The target was an SRCR domain-containing protein from Stichopus japonicus.

Target sequence: MTLRRGSNRGRVGGVRRLGGCRPILLTQHDILKVLLSTATLHPNIRLAGGDLHRKGRVEVLLDGEWGTICDDDWDYNDAFVFCRQLGFKDVDKVRRDAFFGEGTGQIFIDGIECDGTERSITDCPYTSNHNCIHSEDAGVVCTSGKRLD

Starting antibody Fv, numbered sequentially along each chain: VH: DVQLQESGPSLVKPSQTLSLTCSVTGDSDFDGVVSWIRKFPGNRLEYMGYVKYKSRTHYNPSLKSRISITRDTSKNQYYLDLNSVTTEDTATYYCANQPLAYWGQGTLVTVSA VL: DIVLTQSPATLSVTPGNSVSLSCRASQSVPRLLHWYQQKSHESPRLLIKFASFSVSGIPSRFSGSGSGTDFTLSINSVETEDFGMYFCQQTYKRQLTFGGGTKLEIK

All structures and binding effects here came from model predictions, and experiments might show something different.

The first variant combined heavy K52R and light K49Y. Heavy K52 had formed a salt bridge with target D73, while light K49, a framework residue, had hydrogen-bonded to target Y76, rested on F80 and paired with D90. Predicted affinity was far lower, and the starting design remained the parent. No reliable pose emerged to explain why, though removing the charge opposite target D90 may have contributed.

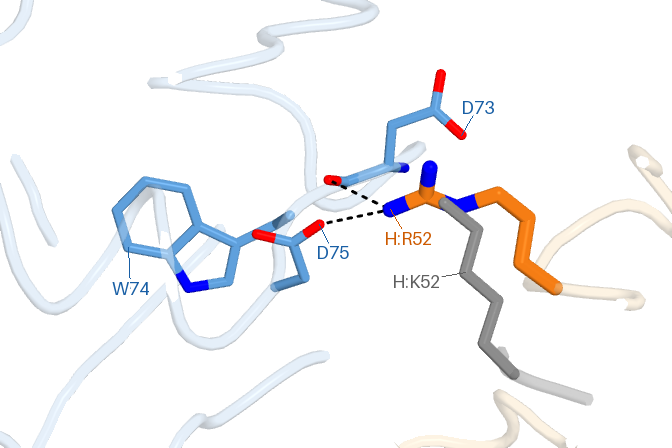
Heavy K52R is shown with the old side chain in gray, the new one in orange, and target D73, W74 and D75 in blue. Dashes in these pictures mark polar contacts in a single prediction; the description keeps to bonds found in a majority of the models.

Next came heavy D27L and D31F with light F50M and R94S. Heavy D27 had paired with target K93, and heavy D31 had grazed target V94 and R96. Light F50 had covered target Y76, F80, G116 and T117, while light R94 had no lasting contact. Predicted affinity fell sharply, and the swaps were dropped. The modelled complex was too uncertain to reveal new contacts or a cause.

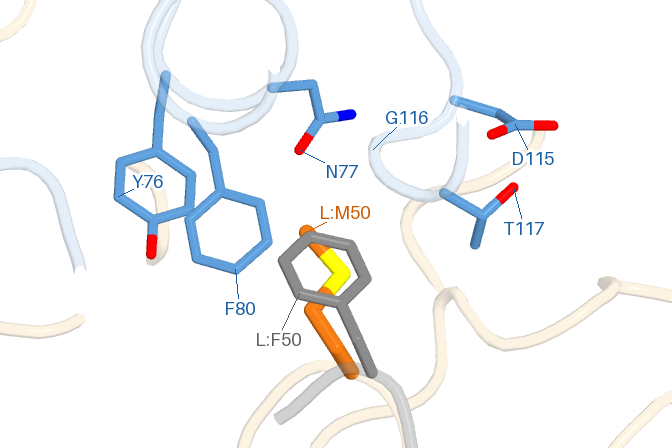
Light F50M is shown with target Y76, N77, F80 and D115 to T117.

Light L32N replaced a CDR-L1 leucine that lay against target D115. Predicted affinity was about the same, so the parent stayed. The asparagine hydrogen-bonded to the backbone of target D115, apparently an even trade for the leucine's packing.

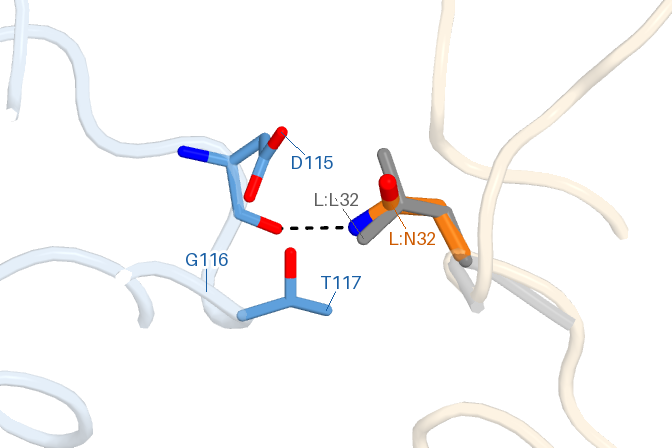
Light L32N appears beside target D115, G116 and T117.

Heavy K52M, Y53I and P99H were tried with light T91Y. In CDR-H2, heavy K52 had paired with target D73, and heavy Y53 had touched target D71, R96 and D97. Heavy P99 had rested on target Y76, and light T91 had no steady partner. Predicted affinity was far higher, and this variant became the parent. Heavy M52 lay against target D73 and R96, and heavy I53 against target R96 and D97. Heavy H99 stayed on target Y76, while light Y91 brushed target N77. Elsewhere, heavy D31 settled against target V94, and heavy Q98 gained a hydrogen bond to target R96. A closer fit around that arginine may have helped, but no single swap could be credited.

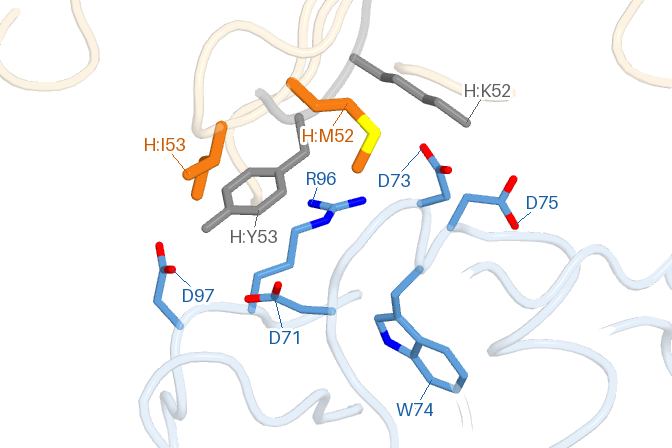
Heavy Y53I and K52M are drawn with target D71, D73, W74, D75, R96 and D97.

Heavy Q98E and light R94H followed. In this parent, the CDR-H3 glutamine had hydrogen-bonded to target R96, and the CDR-L3 arginine had formed salt bridges with target D75 and E113. Predicted affinity rose, and both swaps were carried forward. Heavy E98 made a salt bridge with target R96 and a hydrogen bond to the backbone of Y76, while light H94 touched and hydrogen-bonded to target D73. The new charge pair plausibly helped offset the lost ones, including heavy K54 with target E136, though neither swap was tested alone.

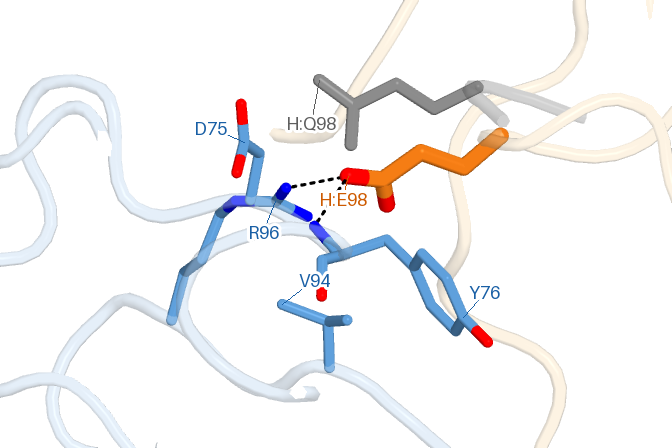
Heavy Q98E is shown among target D75, Y76, V94 and R96.

Light L32N was tried on this parent, where the leucine touched both N77 and D115 of the target. Predicted affinity was higher, making this the new parent. The asparagine hydrogen-bonded to target N77 as well as the D115 backbone. Nearby, light F50 gained contact with target T117, light Y92 with target D115, and the light Y91 backbone bonded to target N77. The same swap had been neutral earlier, so its value probably depended on surroundings that let the amide link the target's helix and loop.

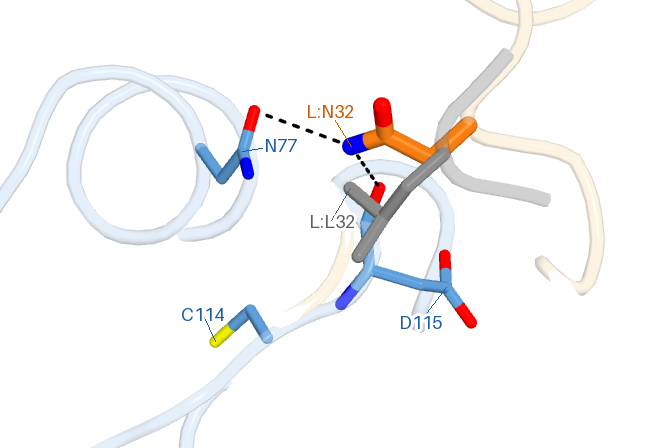
Light L32N appears with target N77, C114 and D115.

Light F50Y added a hydroxyl to the CDR-L2 ring that covered target Y76, N77, F80, G116 and T117. Predicted affinity hardly moved, and the parent was kept. The tyrosine preserved those contacts and added a hydrogen bond to target N77, which perhaps only repaid the cost of taking the hydroxyl out of water.

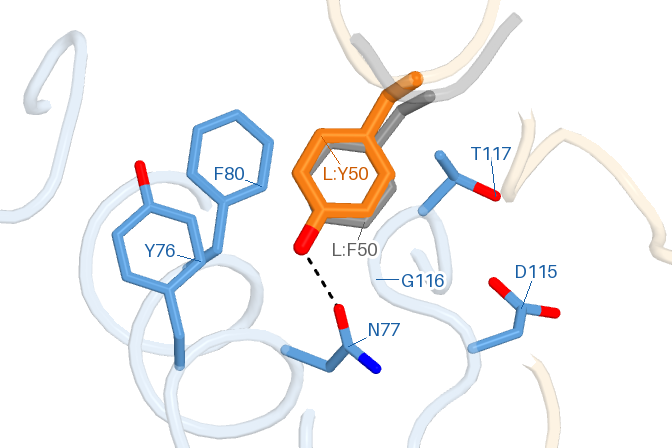
Light F50Y is drawn with target Y76, N77, F80 and D115 to T117.

Light F50I and Y92N replaced that same phenylalanine and a tyrosine resting on target D115. The variant had lower predicted affinity and was set aside. Light I50 reached only target Y76 and F80, and light N92 held no steady contact. The pose shifted, and heavy I53 came away from target R96 and D97. The smaller side chains probably supported the interface less well, though their effects could not be separated.

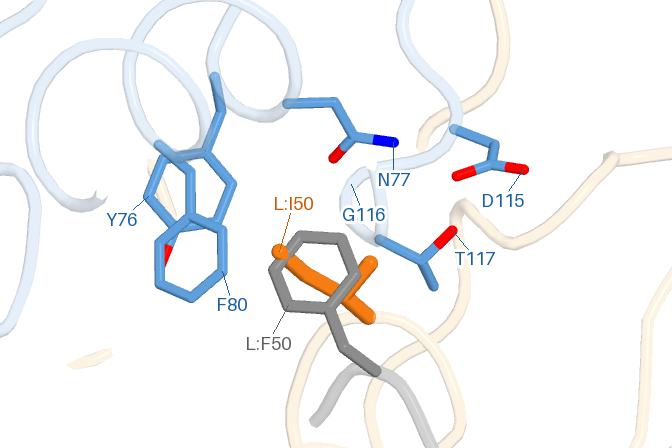
Light F50I is shown beside target Y76, N77, F80 and D115 to T117.

Heavy E98P was paired with light Y91S. The glutamate had touched target D75, bonded to the Y76 backbone and paired with R96, while the tyrosine's backbone had bonded to target N77. Predicted affinity was much lower, and the parent stood. Neither new residue kept a stable contact, and heavy I53 and K54 lost target D97. Proline cannot supply a carboxylate's bonds and may also have reshaped CDR-H3, although the serine could have shared the blame.

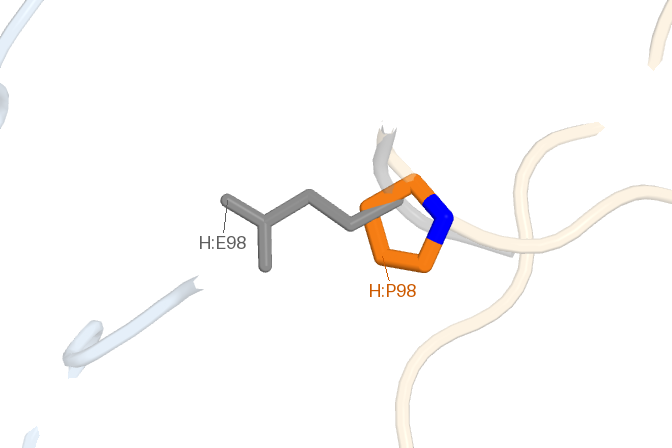
Heavy E98P is shown with the old binder laid onto the new pose and no target residue near enough to draw.

Light F50W put a larger ring in place of the one lying across target Y76, N77, F80, G116 and T117. This swap alone left predicted affinity far lower, and it was discarded. The tryptophan kept target Y76, F80 and G116 but lost N77 and T117. Light P30 also left target D115, and heavy K54 moved from target D97 to D72 and E136. The indole was probably too bulky to fit without disturbing other contacts.

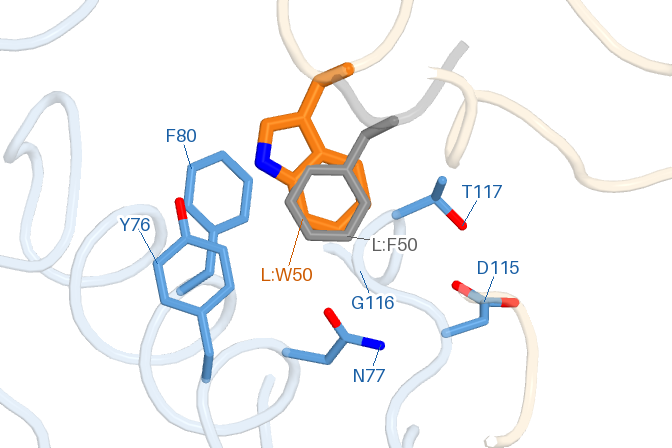
Light F50W appears with target Y76, N77, F80 and D115 to T117.

Another variant joined heavy R56H to light H94E. The CDR-H2 arginine had paired with target D72, whereas light H94 no longer had a steady partner in this parent. Predicted affinity dropped, so neither swap was kept. Heavy H56 only grazed target D72, light E94 found no lasting contact, and heavy K54 lost its salt bridge with target D97. Removing positive charge and adding negative charge likely suited this acidic surface poorly.

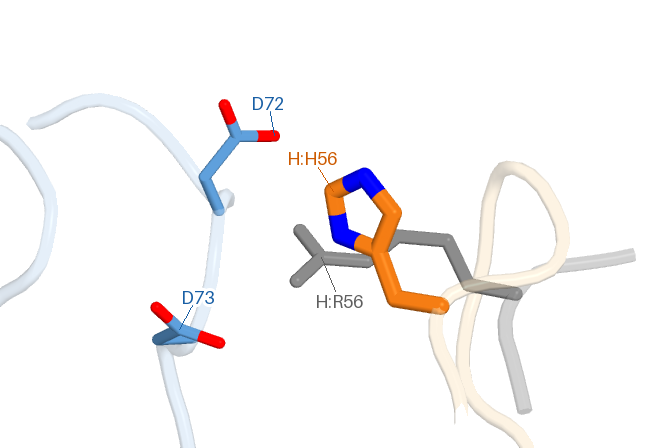
Heavy R56H is drawn beside target D72 and D73.

Heavy R56S was combined with light R31S, F50E and Y91K. In that order, the old residues had paired with target D72, leaned on T117, covered the patch around Y76 and F80, and made a backbone hydrogen bond to N77. Predicted affinity came out far lower, leaving the parent unchanged. Heavy S56 lost its partner, light S31 only skimmed target T117, and light E50 retained just target F80 and G116. Light K91 gained a salt bridge with target D75, but light K49 lost its bond to target Y76. Placing a carboxylate against an aromatic patch was one likely cost among several.

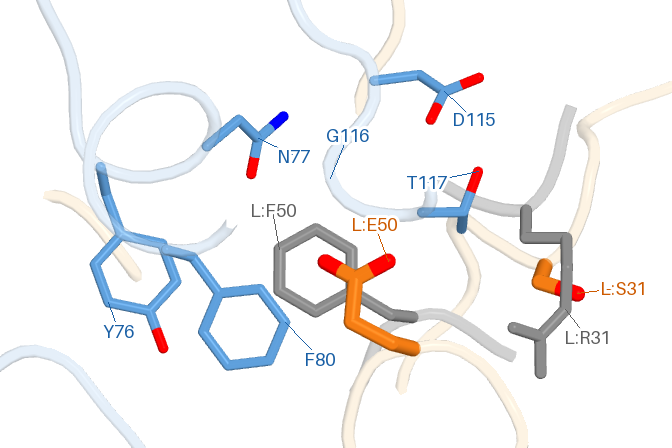
Light F50E and R31S are shown with target Y76, N77, F80 and D115 to T117.

Heavy V33N and light N32I replaced a valine that brushed target R96 and the asparagine bonded to target N77 and the D115 backbone. The result was lower predicted affinity, and the parent was retained. Heavy N33 hydrogen-bonded to target R96. Light I32 still touched target N77 and D115, but without hydrogen bonds, and light Y91 and Y92 lost their contacts. This fitted the earlier preference for asparagine over leucine, although the heavy swap may also have mattered.

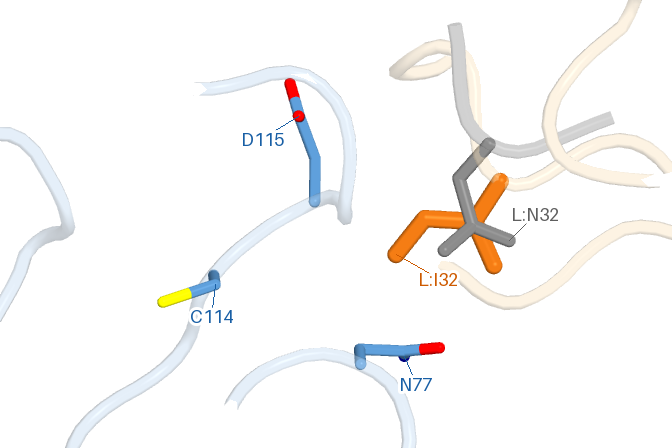
Light N32I appears beside target N77, C114 and D115.

Heavy I53Y restored the starting tyrosine where isoleucine lay against target R96 and D97. Predicted affinity was essentially unchanged, and the isoleucine stayed. The tyrosine touched the same residues, suggesting that either side chain served and that the earlier large gain owed more to the accompanying swaps.

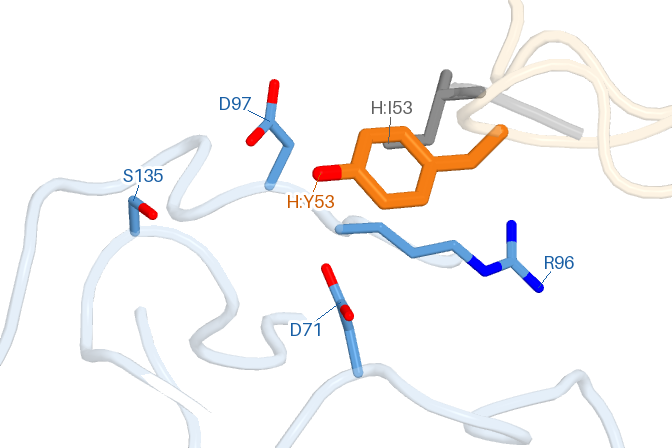
Heavy I53Y is drawn with target D71, R96, D97 and S135.

Heavy D31E, V33L and R56A were tried with light Y92S. Heavy D31 had skimmed target K93 to R96, heavy V33 had brushed target R96, heavy R56 had paired with target D72, and light Y92 had rested on target D115. Predicted affinity was lower, and the swaps were dropped. Heavy E31 and L33 made only glancing contacts, while heavy A56 and light S92 made no steady ones. Heavy I53 also lost its packing, and light N32 its bond to target N77. Shortening two engaged side chains seemed the likeliest cause.

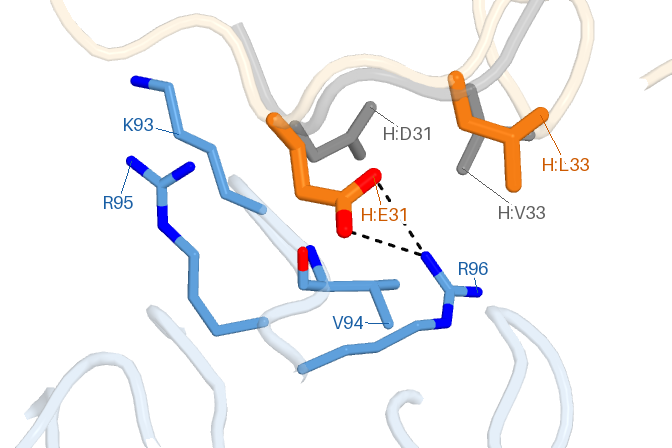
Heavy D31E and V33L are shown with target K93, V94, R95 and R96.

The best design carried heavy K52M, Y53I, Q98E and P99H with light L32N, T91Y and R94H. Its predicted affinity was far higher than the starting design's, and its interface was modelled with confidence.

Final sequence: VH: DVQLQESGPSLVKPSQTLSLTCSVTGDSDFDGVVSWIRKFPGNRLEYMGYVMIKSRTHYNPSLKSRISITRDTSKNQYYLDLNSVTTEDTATYYCANEHLAYWGQGTLVTVSA VL: DIVLTQSPATLSVTPGNSVSLSCRASQSVPRNLHWYQQKSHESPRLLIKFASFSVSGIPSRFSGSGSGTDFTLSINSVETEDFGMYFCQQYYKHQLTFGGGTKLEIK

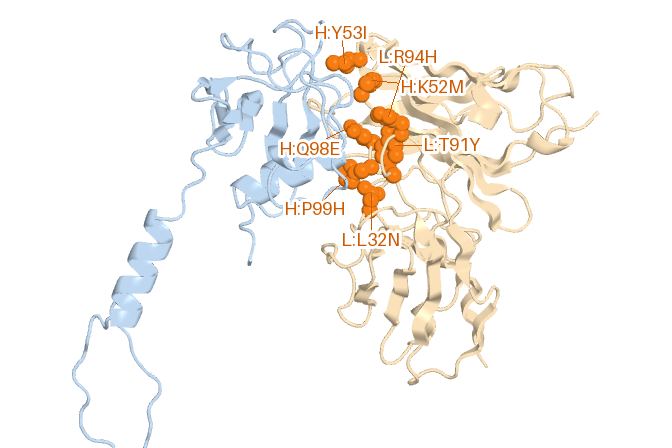
The whole final complex is shown with the target in pale blue, the binder in pale orange and the changed side chains as orange spheres.

Overall, the predictions favored phenylalanine or tyrosine at light 50, lying between target Y76 and F80 in the helix and G116 and T117 in the loop. Beside it, they favored asparagine at light 32, provided it could bond to both target N77 and the D115 backbone. Heavy 53 accepted isoleucine or tyrosine against target R96 and D97.

Evidence from combined swaps was less specific but pointed to matched charges: acids at heavy 98 and 27 facing target R96 and K93, and bases at heavy 56 and light 49 facing target D72 and D90. The favored interface also placed heavy M52 on target R96, heavy H99 on target Y76, and light Y91 and Y92 by target N77 and D115.

The clearest thing to avoid was tryptophan at light 50. Predicted affinity was also lower in variants with a nonaromatic residue there, proline at heavy 98, or shorter side chains at heavy 56 or light 92. An extra hydrogen bond or salt bridge did not reliably help, especially when existing contacts were lost along the way.